# Designing a minibinder against FliH

A phenylalanine in a loop stands out at this otherwise helical site on FliH, a flagellar assembly protein from a Latescibacteria bacterium. All structures and binding outcomes here were computed rather than measured.

Target sequence: MYRMRVRTVGPVMGVRWEVGPDVQKDLVEEPPPEGETIRRELEEQFQRQVEEAYRSGFEDGRRMGWKAAWGNLKETAEILRKEAEALREARDELLREAEEGVLALAGEVARRVVRVAVDRFPEEVVDLVRECLGKISEEVKAVVRVNPDDIAAVKGHREELLSITDGLEGIEVEPDRSVPRGGCTVETPSGVINGRLESMLEEIEKAIREKLELRYVPR

Starting binder: MKSLKEILEELLENPETKKLIKLVKKYFKKKAEGDDEEELEEIIDEMVEILINLLEEFKEEFKKSGSGSSSLIQFASAAKQLIINIAS

The predicted pose of the binder on its target:
Amino acid sequence: MYRMRVRTVGPVMGVRWEVGPDVQKDLVEEPPPEGETIRRELEEQFQRQVEEAYRSGFEDGRRMGWKAAWGNLKETAEILRKEAEALREARDELLREAEEGVLALAGEVARRVVRVAVDRFPEEVVDLVRECLGKISEEVKAVVRVNPDDIAAVKGHREELLSITDGLEGIEVEPDRSVPRGGCTVETPSGVINGRLESMLEEIEKAIREKLELRYVPR
Amino acid sequence: MKSLKEILEELLENPETKKLIKLVKKYFKKKAEGDDEEELEEIIDEMVEILINLLEEFKEEFKKSGSGSSSLIQFASAAKQLIINIAS
């Protein structure tokens, strides 16, 4: 009956074409298209739910895919960073070992050069004595001690050595077996100047090592 | 007056220094291969002979440098620095 179209607005309708038995149209017999109206509303509601689920699933899948890819990239980047750090550490160790090897060779070569030079150029001990005497100030006498094998060379230059320092009136040149060839000690009333080659070579090695450390600063 | 540094620069340009470079490379190559001490010693002896001849050639320049060190100490310092520069 006409009134049924108004009162039958049930869960399967929601559109105005749904007809119920109702009100002014109660007096007019009208077939309830309720079956078609309800079916159409259900189809529209279902299509909206499918569209919503599809779009939500697509957005979730895209978000999760992006998050997973980003996580993999971050993990790979961390591995590469660690490998780069390991490579830098290996490089630094190799450079340190190479520096130590070079310094060891340079030191050994320098020591041998000195030993050969002492034998090949016996007059060079006079230059060392001259250097040590040049460090003296305000002294009247000095005792120069050299190896017995160097005594003749130094005594041969005694007058020249006297002229190095103003005020020096006497130089005694004495043999001393404790002084290696090519070295000397100079004794004065105020102290002793150590002209031993070992001591001077150690000073040179120290100065070279300090220069290398200043030039090479890790990191 | 020349500094030790300037003398070293002249030494690096000397033709005999090329022989020294070759020996330094040979030394480290043989050392890395684990060769015996006798061969390494012979290489060092050759380096020393070249260095002595180089330093004798530059003897007067070392004396004129006025560094305050004896010619023997200047020889040793120059030999050390030359090896370091070559190996760098």
């Amino acid at each position: 009956m006409y009134r049924m179209r108004v009162r039958t607005v049930g869960p399967v309708m929601g559109v105005r074409w749904e007809v119920g038995p109702d009100v002014q149209k109660d007096l007019v017999e009208e077939p309830p298209p309720e079956g078609e109206t309800i079916r159409r509303e259900l189809e529209e509601q279902f299509q909206r739910q499918v569209e919503e689920a599809y779009r939500s699933g697509f957005e979730d899948g895209r978000r999760m895919g992006w998050k997973a890819a980003w996580g993999n990239l971050k993990e790979t980047a961390e591995i590469l960073r660690k490998e780069a750090e390991a490579l830098r550490e290996a490089r630094d160790e190799l450079l340190r070992e190479a520096e130590e090897g070079v310094l060891a060779l340079a030191g050994e070569v320098a020591r041998r050069v000195v030993r050969v030079a002492v034998d090949r150029f016996p007059e060079e001990v006079v230059d060392l004595v001259r250097e040590c005497l040049g460090k003296i100030s305000e002294e009247v006498k000095a005792v120069v001690r050299v190896n017995p094998d160097d005594i003749a060379a130094v005594k041969g230059h005694r007058e020249e050595l006297l002229s190095i320092t103003d005020g020096l009136e006497g130089i005694e040149v004495e043999p001393d077996r404790s002084v290696p060839r090519g070295g000397c000690t100079v004794e004065t009333p105020s102290g002793v100047i150590n002209g031993r080659l070992e001591s001077m070579l150690e000073e040179i090695e120290k100065a070279i090592r300090e220069k290398l450390e200043l030039r090479y600063v890790p990191r | 007056m020349k500094s030790l540094k300037e003398i070293l620069e002249e030494l690096l340009e000397n033709p005999e220094t090329k022989k020294l470079i070759k020996l330094v490379k040979k030394y480290f190559k043989k050392k890395a291969e684990g060769d015996d001490e006798e061969e390494l010693e012979e290489i060092i002896d050759e380096m020393v002979e070249i260095l002595i001849n180089l330093l004798e050639e530059f003897k007067e320049e070392f004396k004129k440098s006025g560094s305050g060190s004896s010619s023997l100490i200047q020889f040793a310092s120059a030999a050390k620095q030359l090896i370091i520069n070559i190996a760098s």

That phenylalanine, Phe121, followed a largely nonpolar target helix that also carried Arg112 and Arg120. The 88-residue binder met it chiefly through helices 3 and 4. Every substitution was in the binder, and every residue numbered above 100 belongs to the target.

## Glu41→Lys/Leu51→Ala/Ala87→Val

This candidate likely disfavored complex formation strongly, and no reliable binding pose emerged. Originally, Glu41 formed a salt bridge with target Arg112, Leu51 lay against Val113, and Ala87 met Val102. Charge repulsion, lost packing or crowding could each have contributed.

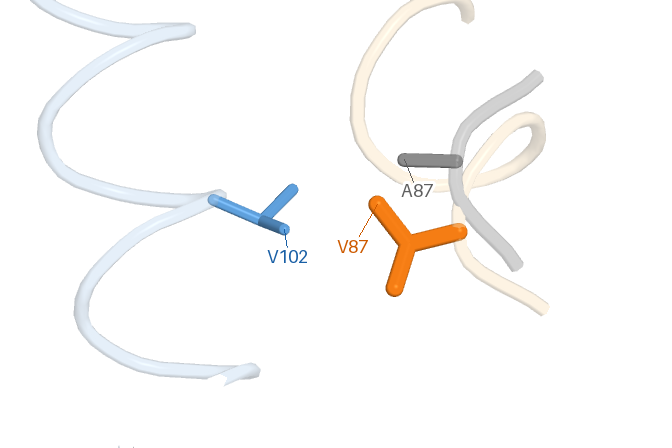
Ala87→Val beside Val102, with the old side chain gray, the new one orange and target residues blue. Throughout, dashed lines are the polar contacts of just the one model drawn; the discussion ignores those that don't recur across predictions.

## Ser69→Thr/Leu72→Tyr/Ile84→Thr

With the starting design as the baseline, these substitutions sharply lowered predicted affinity, leaving the pose uncertain. Loop residue Ser69 had only grazed the target, but Leu72 had contacted Ala117, Glu124 and Leu197, and Ile84 had nestled among Val102, Ala106, Ile208 and Leu212. Hydroxyl groups may have suited these largely nonpolar surroundings poorly.

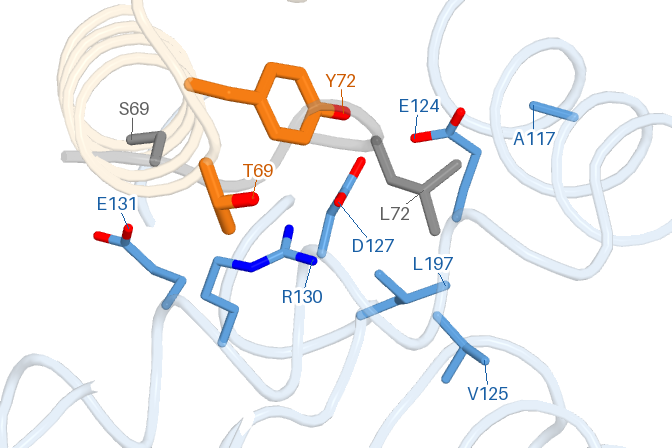
Leu72→Tyr/Ser69→Thr, overlaid on the earlier pose, near target Ala117, Glu124, Glu131 and Leu197.

## Ile44→Ala/Glu49→Lys/Leu72→Phe

The modelled affinity of this candidate trailed that of the starting design. Ala44 lost isoleucine's contact with target Leu105 and scarcely reached Arg112. Lys49 gave up the salt bridge to Arg120, which binder Glu56 took over. Phe72 added contacts with Val114 and Val118, so the helix 3 losses were the more plausible cause.

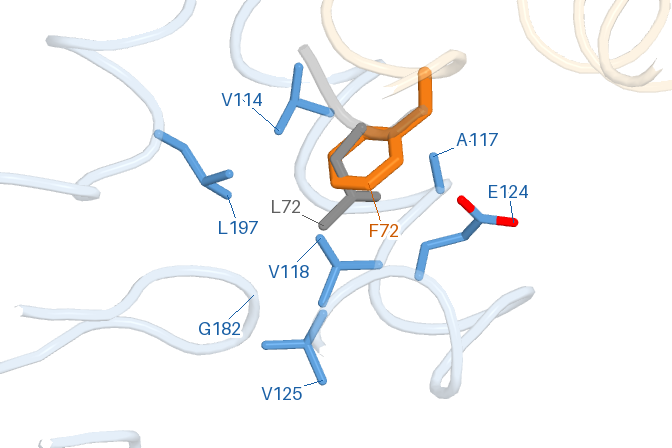
Leu72→Phe among target Val114, Ala117, Val118, Glu124 and Leu197.

## Glu41→Leu/Leu55→Phe/Leu72→Arg

The predicted grip of this variant neither tightened nor loosened appreciably. Leu41 forfeited the Arg112 salt bridge, while Phe55 reached target Phe121, where leucine had only brushed Val113. Arg72 left Leu197 but lay along Ala117, Val118 and Glu124, hydrogen-bonding to the backbone of Glu124 and Gly182. Gains and losses may have cancelled.

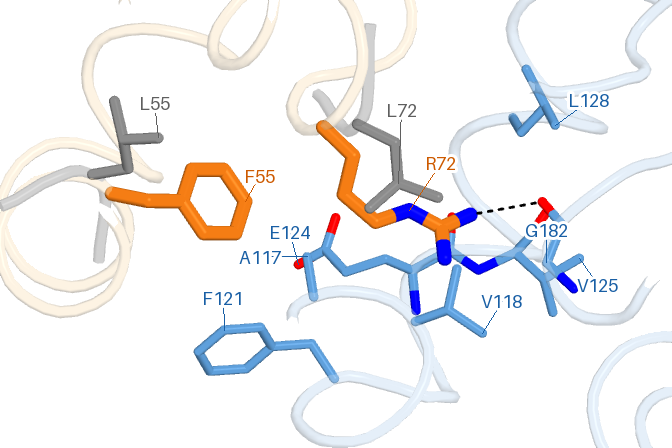
Leu72→Arg/Leu55→Phe near target Val118, Phe121, Glu124 and Gly182.

## Glu49→Arg/Leu55→Ser/Phe75→Tyr

These substitutions likely disfavored complex formation by a wide margin. Arg49 lost the Arg120 salt bridge, and neither it nor Ser55 kept a lasting target contact. Tyr75 leaned more fully on Phe121, but elsewhere binder Lys80 lost contact with Glu205, and Ile84 with Ala106. Placing a positive charge near Arg120 may have contributed.

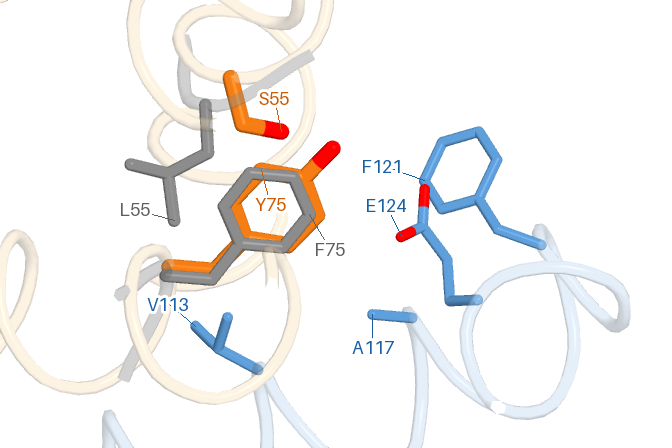
Phe75→Tyr/Leu55→Ser near target Val113, Ala117, Phe121 and Glu124.

## Tyr27→Val/Ala76→Phe/Ser77→Phe

Relative to the starting design, this candidate greatly lowered computed affinity and gave no dependable pose. Tyr27, in helix 2, had covered target Leu105. Ala76 had sat just within reach of Ala110, Val114 and Leu201, and Ser77 against Ile204. Aromatic rings at these neighboring small positions may have pushed helix 4 away.

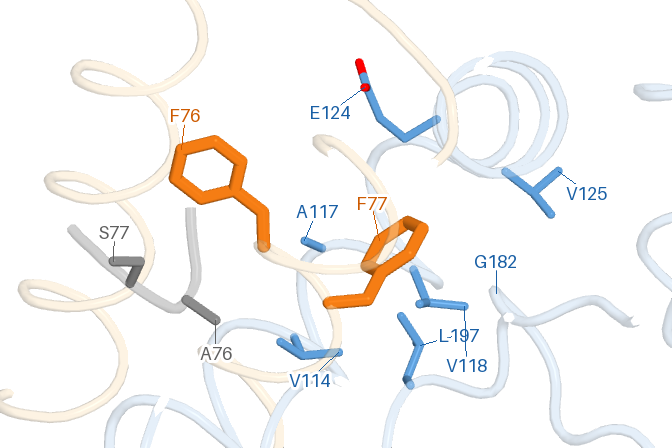
Ala76→Phe/Ser77→Phe, overlaid on the earlier pose, with target Val114, Ala117, Val118 and Leu197.

## Ala76→Arg/Ala87→Pro

The predicted affinity of this pair fell far below that of the starting design, and the binder could not be placed reliably. Arginine brought bulk and charge to the nonpolar patch facing Ala76. Proline, which lacks a backbone NH, may have distorted the end of helix 4 beside target Val102.

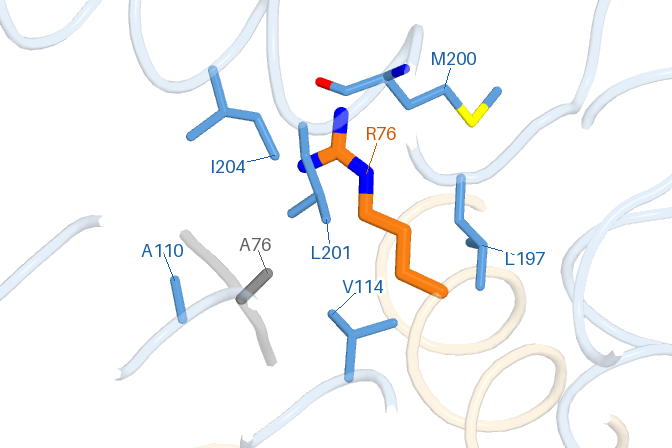
Ala76→Arg, overlaid on the earlier pose, among target Ala110, Val114, Leu197 and Leu201.

## Glu41→Asp/Leu72→Ile

The modelled grip of this variant tightened, making it the best design so far, and both substitutions were carried forward. Asp41 kept the Arg112 salt bridge and added a backbone hydrogen bond with that residue. Ile72 traded Leu197 for Val114 and Val118. Elsewhere, binder Ile44 reached Glu108, Val48 reached Val109, and Asn53 hydrogen-bonded to Arg120. The shorter acid and the β-branched isoleucine may together have seated the helices more snugly.

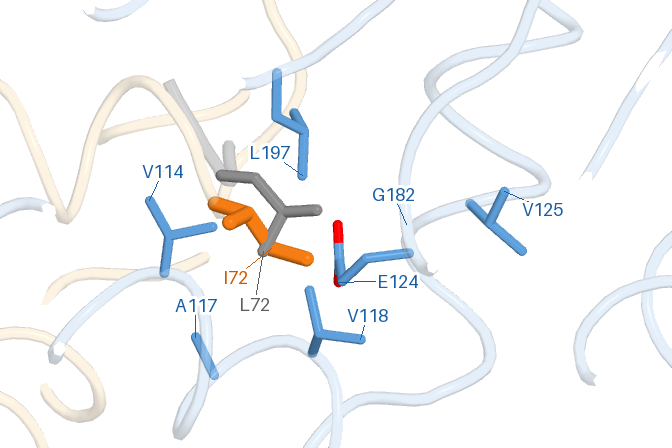
Leu72→Ile among target Val114, Ala117, Val118, Glu124 and Leu197.

## Phe75→Ser/Ile83→Val

This pair likely disfavored complex formation severely, and its pose was unresolved. In the best design so far, Phe75 had rested against target Phe121, and Ile83 against Leu105, Ala106 and Val109. Serine removed an entire aromatic ring, whereas valine removed only one carbon.

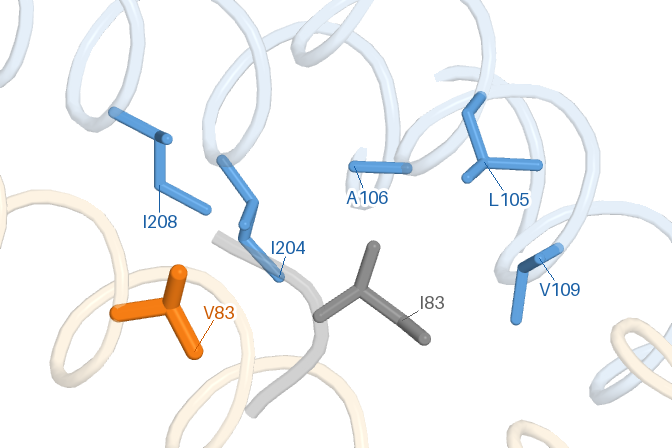
Ile83→Val, overlaid on the earlier pose, near target Leu105, Ala106 and Val109.

## Met47→Asp/Ile52→Tyr/Ser88→Tyr

Against the best design so far, these substitutions steeply lowered predicted affinity, with no trustworthy pose. Aspartate put a charge where Met47 had met target Leu105. Tyrosine may have overfilled the space that Ile52 occupied against Val113, Val116, Ala117 and Arg120. Terminal Ser88 had merely skimmed Arg215.

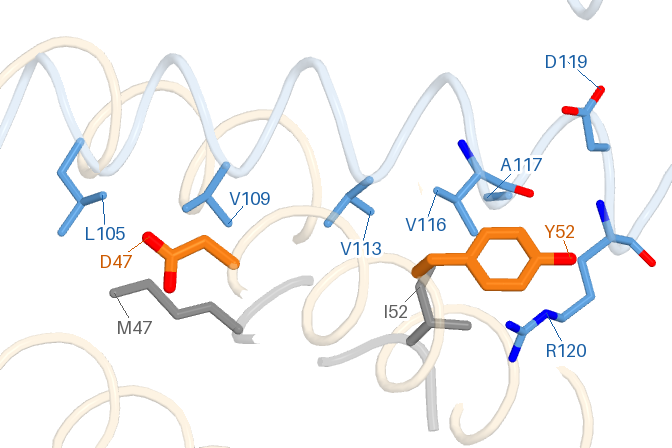
Ile52→Tyr/Met47→Asp, overlaid on the earlier pose, near target Leu105, Val113, Val116 and Arg120.

## Ile44→His/Ile72→Arg

The computed affinity of this candidate lagged far behind that of the best design so far, and its placement was doubtful. Ile44 had lain against target Leu105, Glu108 and Arg112, and Ile72 against the patch around Val114 and Val118. Since Arg72 had been tolerated in another combination, suspicion fell more on the polar His44, though neither was tested alone.

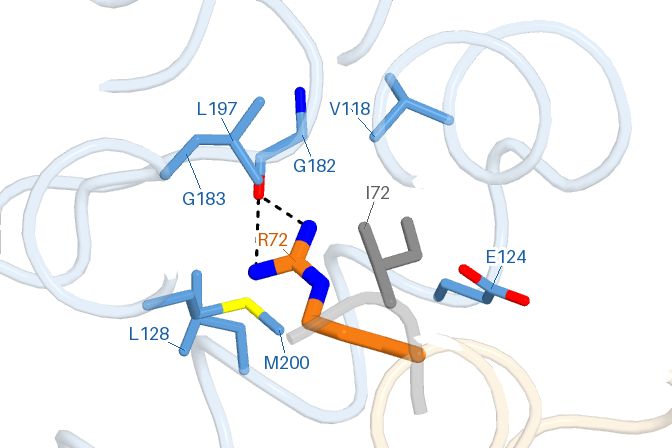
Ile72→Arg near target Val118, Glu124, Gly182 and Leu197.

## Ser70→Met/Ser71→Val

The predicted grip of this variant stayed about the same. Ser70 had touched target Leu128 and made a backbone hydrogen bond with Glu131, and Ser71 had hydrogen-bonded to Glu124. Their replacements only brushed Met200 and Glu124, respectively. These loop hydrogen bonds apparently added little, perhaps because water competed for them.

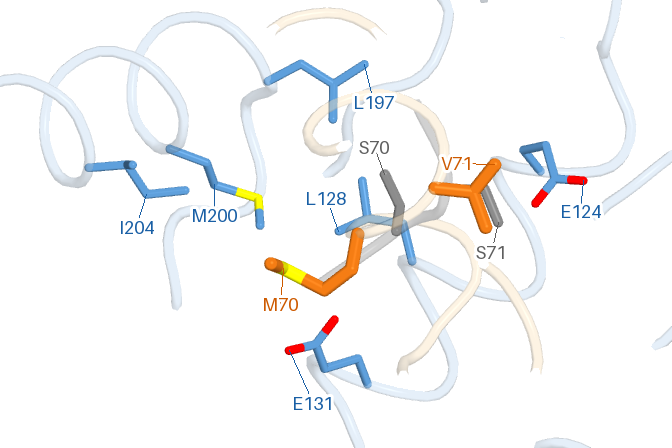
Ser70→Met/Ser71→Val near target Glu124, Leu128, Glu131 and Met200.

## Asp45→Glu/Ala79→Gly

These substitutions likely disfavored complex formation strongly, yielding no convincing pose. Asp45 had formed a salt bridge with target Arg112, while Ala79 had lightly touched Val109 and Val113. The contacts did not readily explain so large a loss, although the longer acid might have fitted poorly and glycine might have destabilized helix 4.

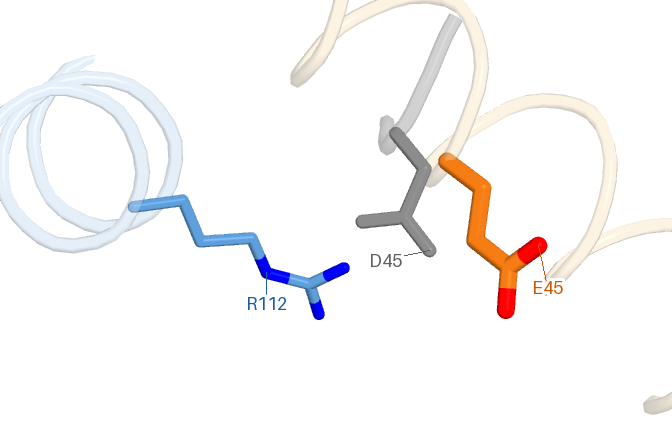
Asp45→Glu, overlaid on the earlier pose, beside target Arg112.

## Glu56→Ser/Ile83→Val

This pair kept predicted affinity near that of the best design so far, which stayed in place. Ser56 retained little of glutamate's contact with target Phe121, but Val83 still met Leu105, Ala106 and Val109. Tolerance of valine here suggested that Phe75→Ser had driven the earlier loss with Phe75→Ser/Ile83→Val.

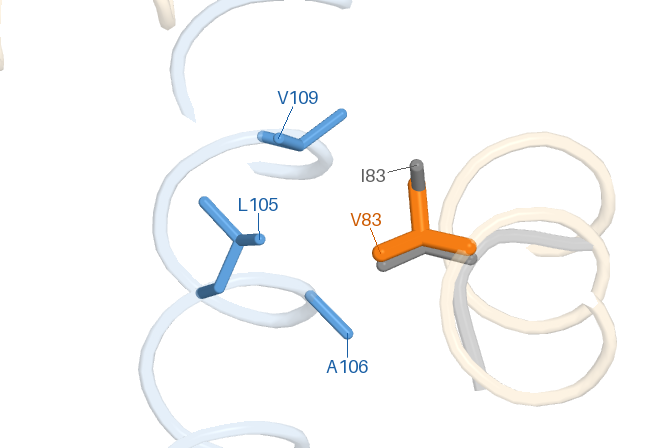
Ile83→Val against target Leu105, Ala106 and Val109.

## Lys59→Phe/Ser70→Met/Lys80→Met

The modelled affinity of this candidate exceeded that of the best design so far, and all three substitutions were kept. Phe59 gave up lysine's salt bridge with target Glu124 but still lay against it and added Phe121. Met80 lost the Glu205 salt bridge, stayed against Ala106, Ala110 and Glu205, and gained Ile204 and Ile208. Met70 hardly engaged the target.

Elsewhere, binder Leu55 reached Phe121 and Phe75 reached Val113, while Val48 left Val116, and Glu49 and Asn53 lost their bonds to Arg120. Added nonpolar burial plausibly outweighed the lost polar contacts, although no substitution could be credited alone.

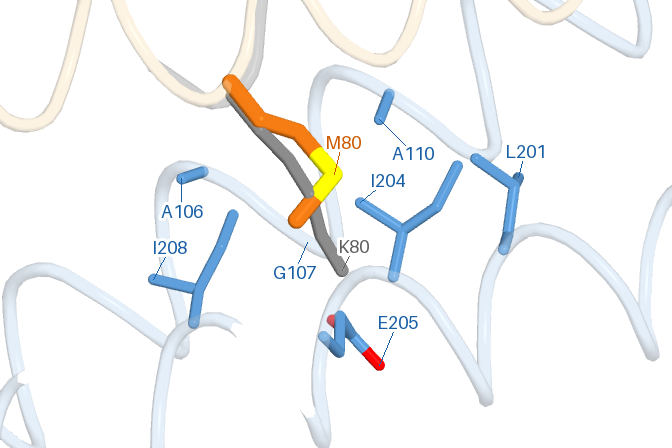
Lys80→Met among target Ala106, Ala110, Ile204, Glu205 and Ile208.

## The resulting design

The best design overall carried Glu41→Asp/Lys59→Phe/Ser70→Met/Leu72→Ile/Lys80→Met. It was predicted to bind far better than the start, with a confidently modelled interface.

Final binder: MKSLKEILEELLENPETKKLIKLVKKYFKKKAEGDDEEELDEIIDEMVEILINLLEEFFEEFKKSGSGSMSIIQFASAAMQLIINIAS

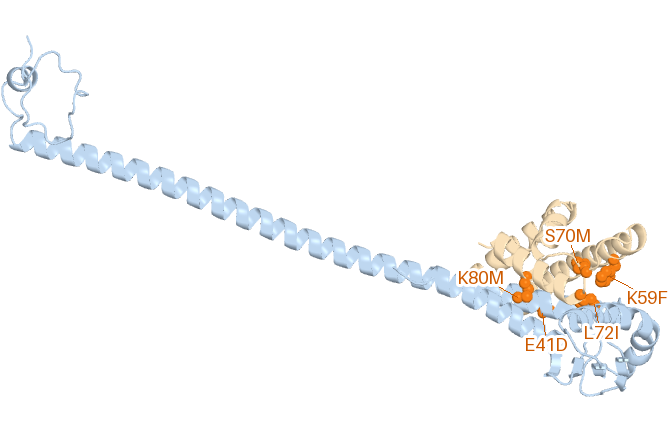
The final complex, with the target pale blue, the binder pale orange and side chains that differ from the start as orange spheres.

## What this target wants from a binder

The predictions favored broad nonpolar coverage. Binder Tyr27, Phe28, Ile44, Met47 and Ile83 surrounded target Leu105, while Val48, Leu51, Ile52 and Phe75 covered Val113. Ile72 met Val114 and Ala117, and Ile73, Met80 and Ile84 covered the stretch from Leu197 to Ile208. Leu55 and Phe59 supplied hydrophobic partners for Phe121.

The favored designs also offered acids to the target's arginines, finally Asp41 and Asp45 to Arg112, and Glu56 to Arg120. Loop positions 70 and 71 were forgiving, and position 83 accepted valine.

Because substitutions came in groups, the cautions remain inferences. The predictions argued against positive charges at binder positions 41 and 49, bulk at 52, 76, 77 and 87, small or polar replacements at 44, 47, 51, 75 and 84, and glycine or proline within helix 4.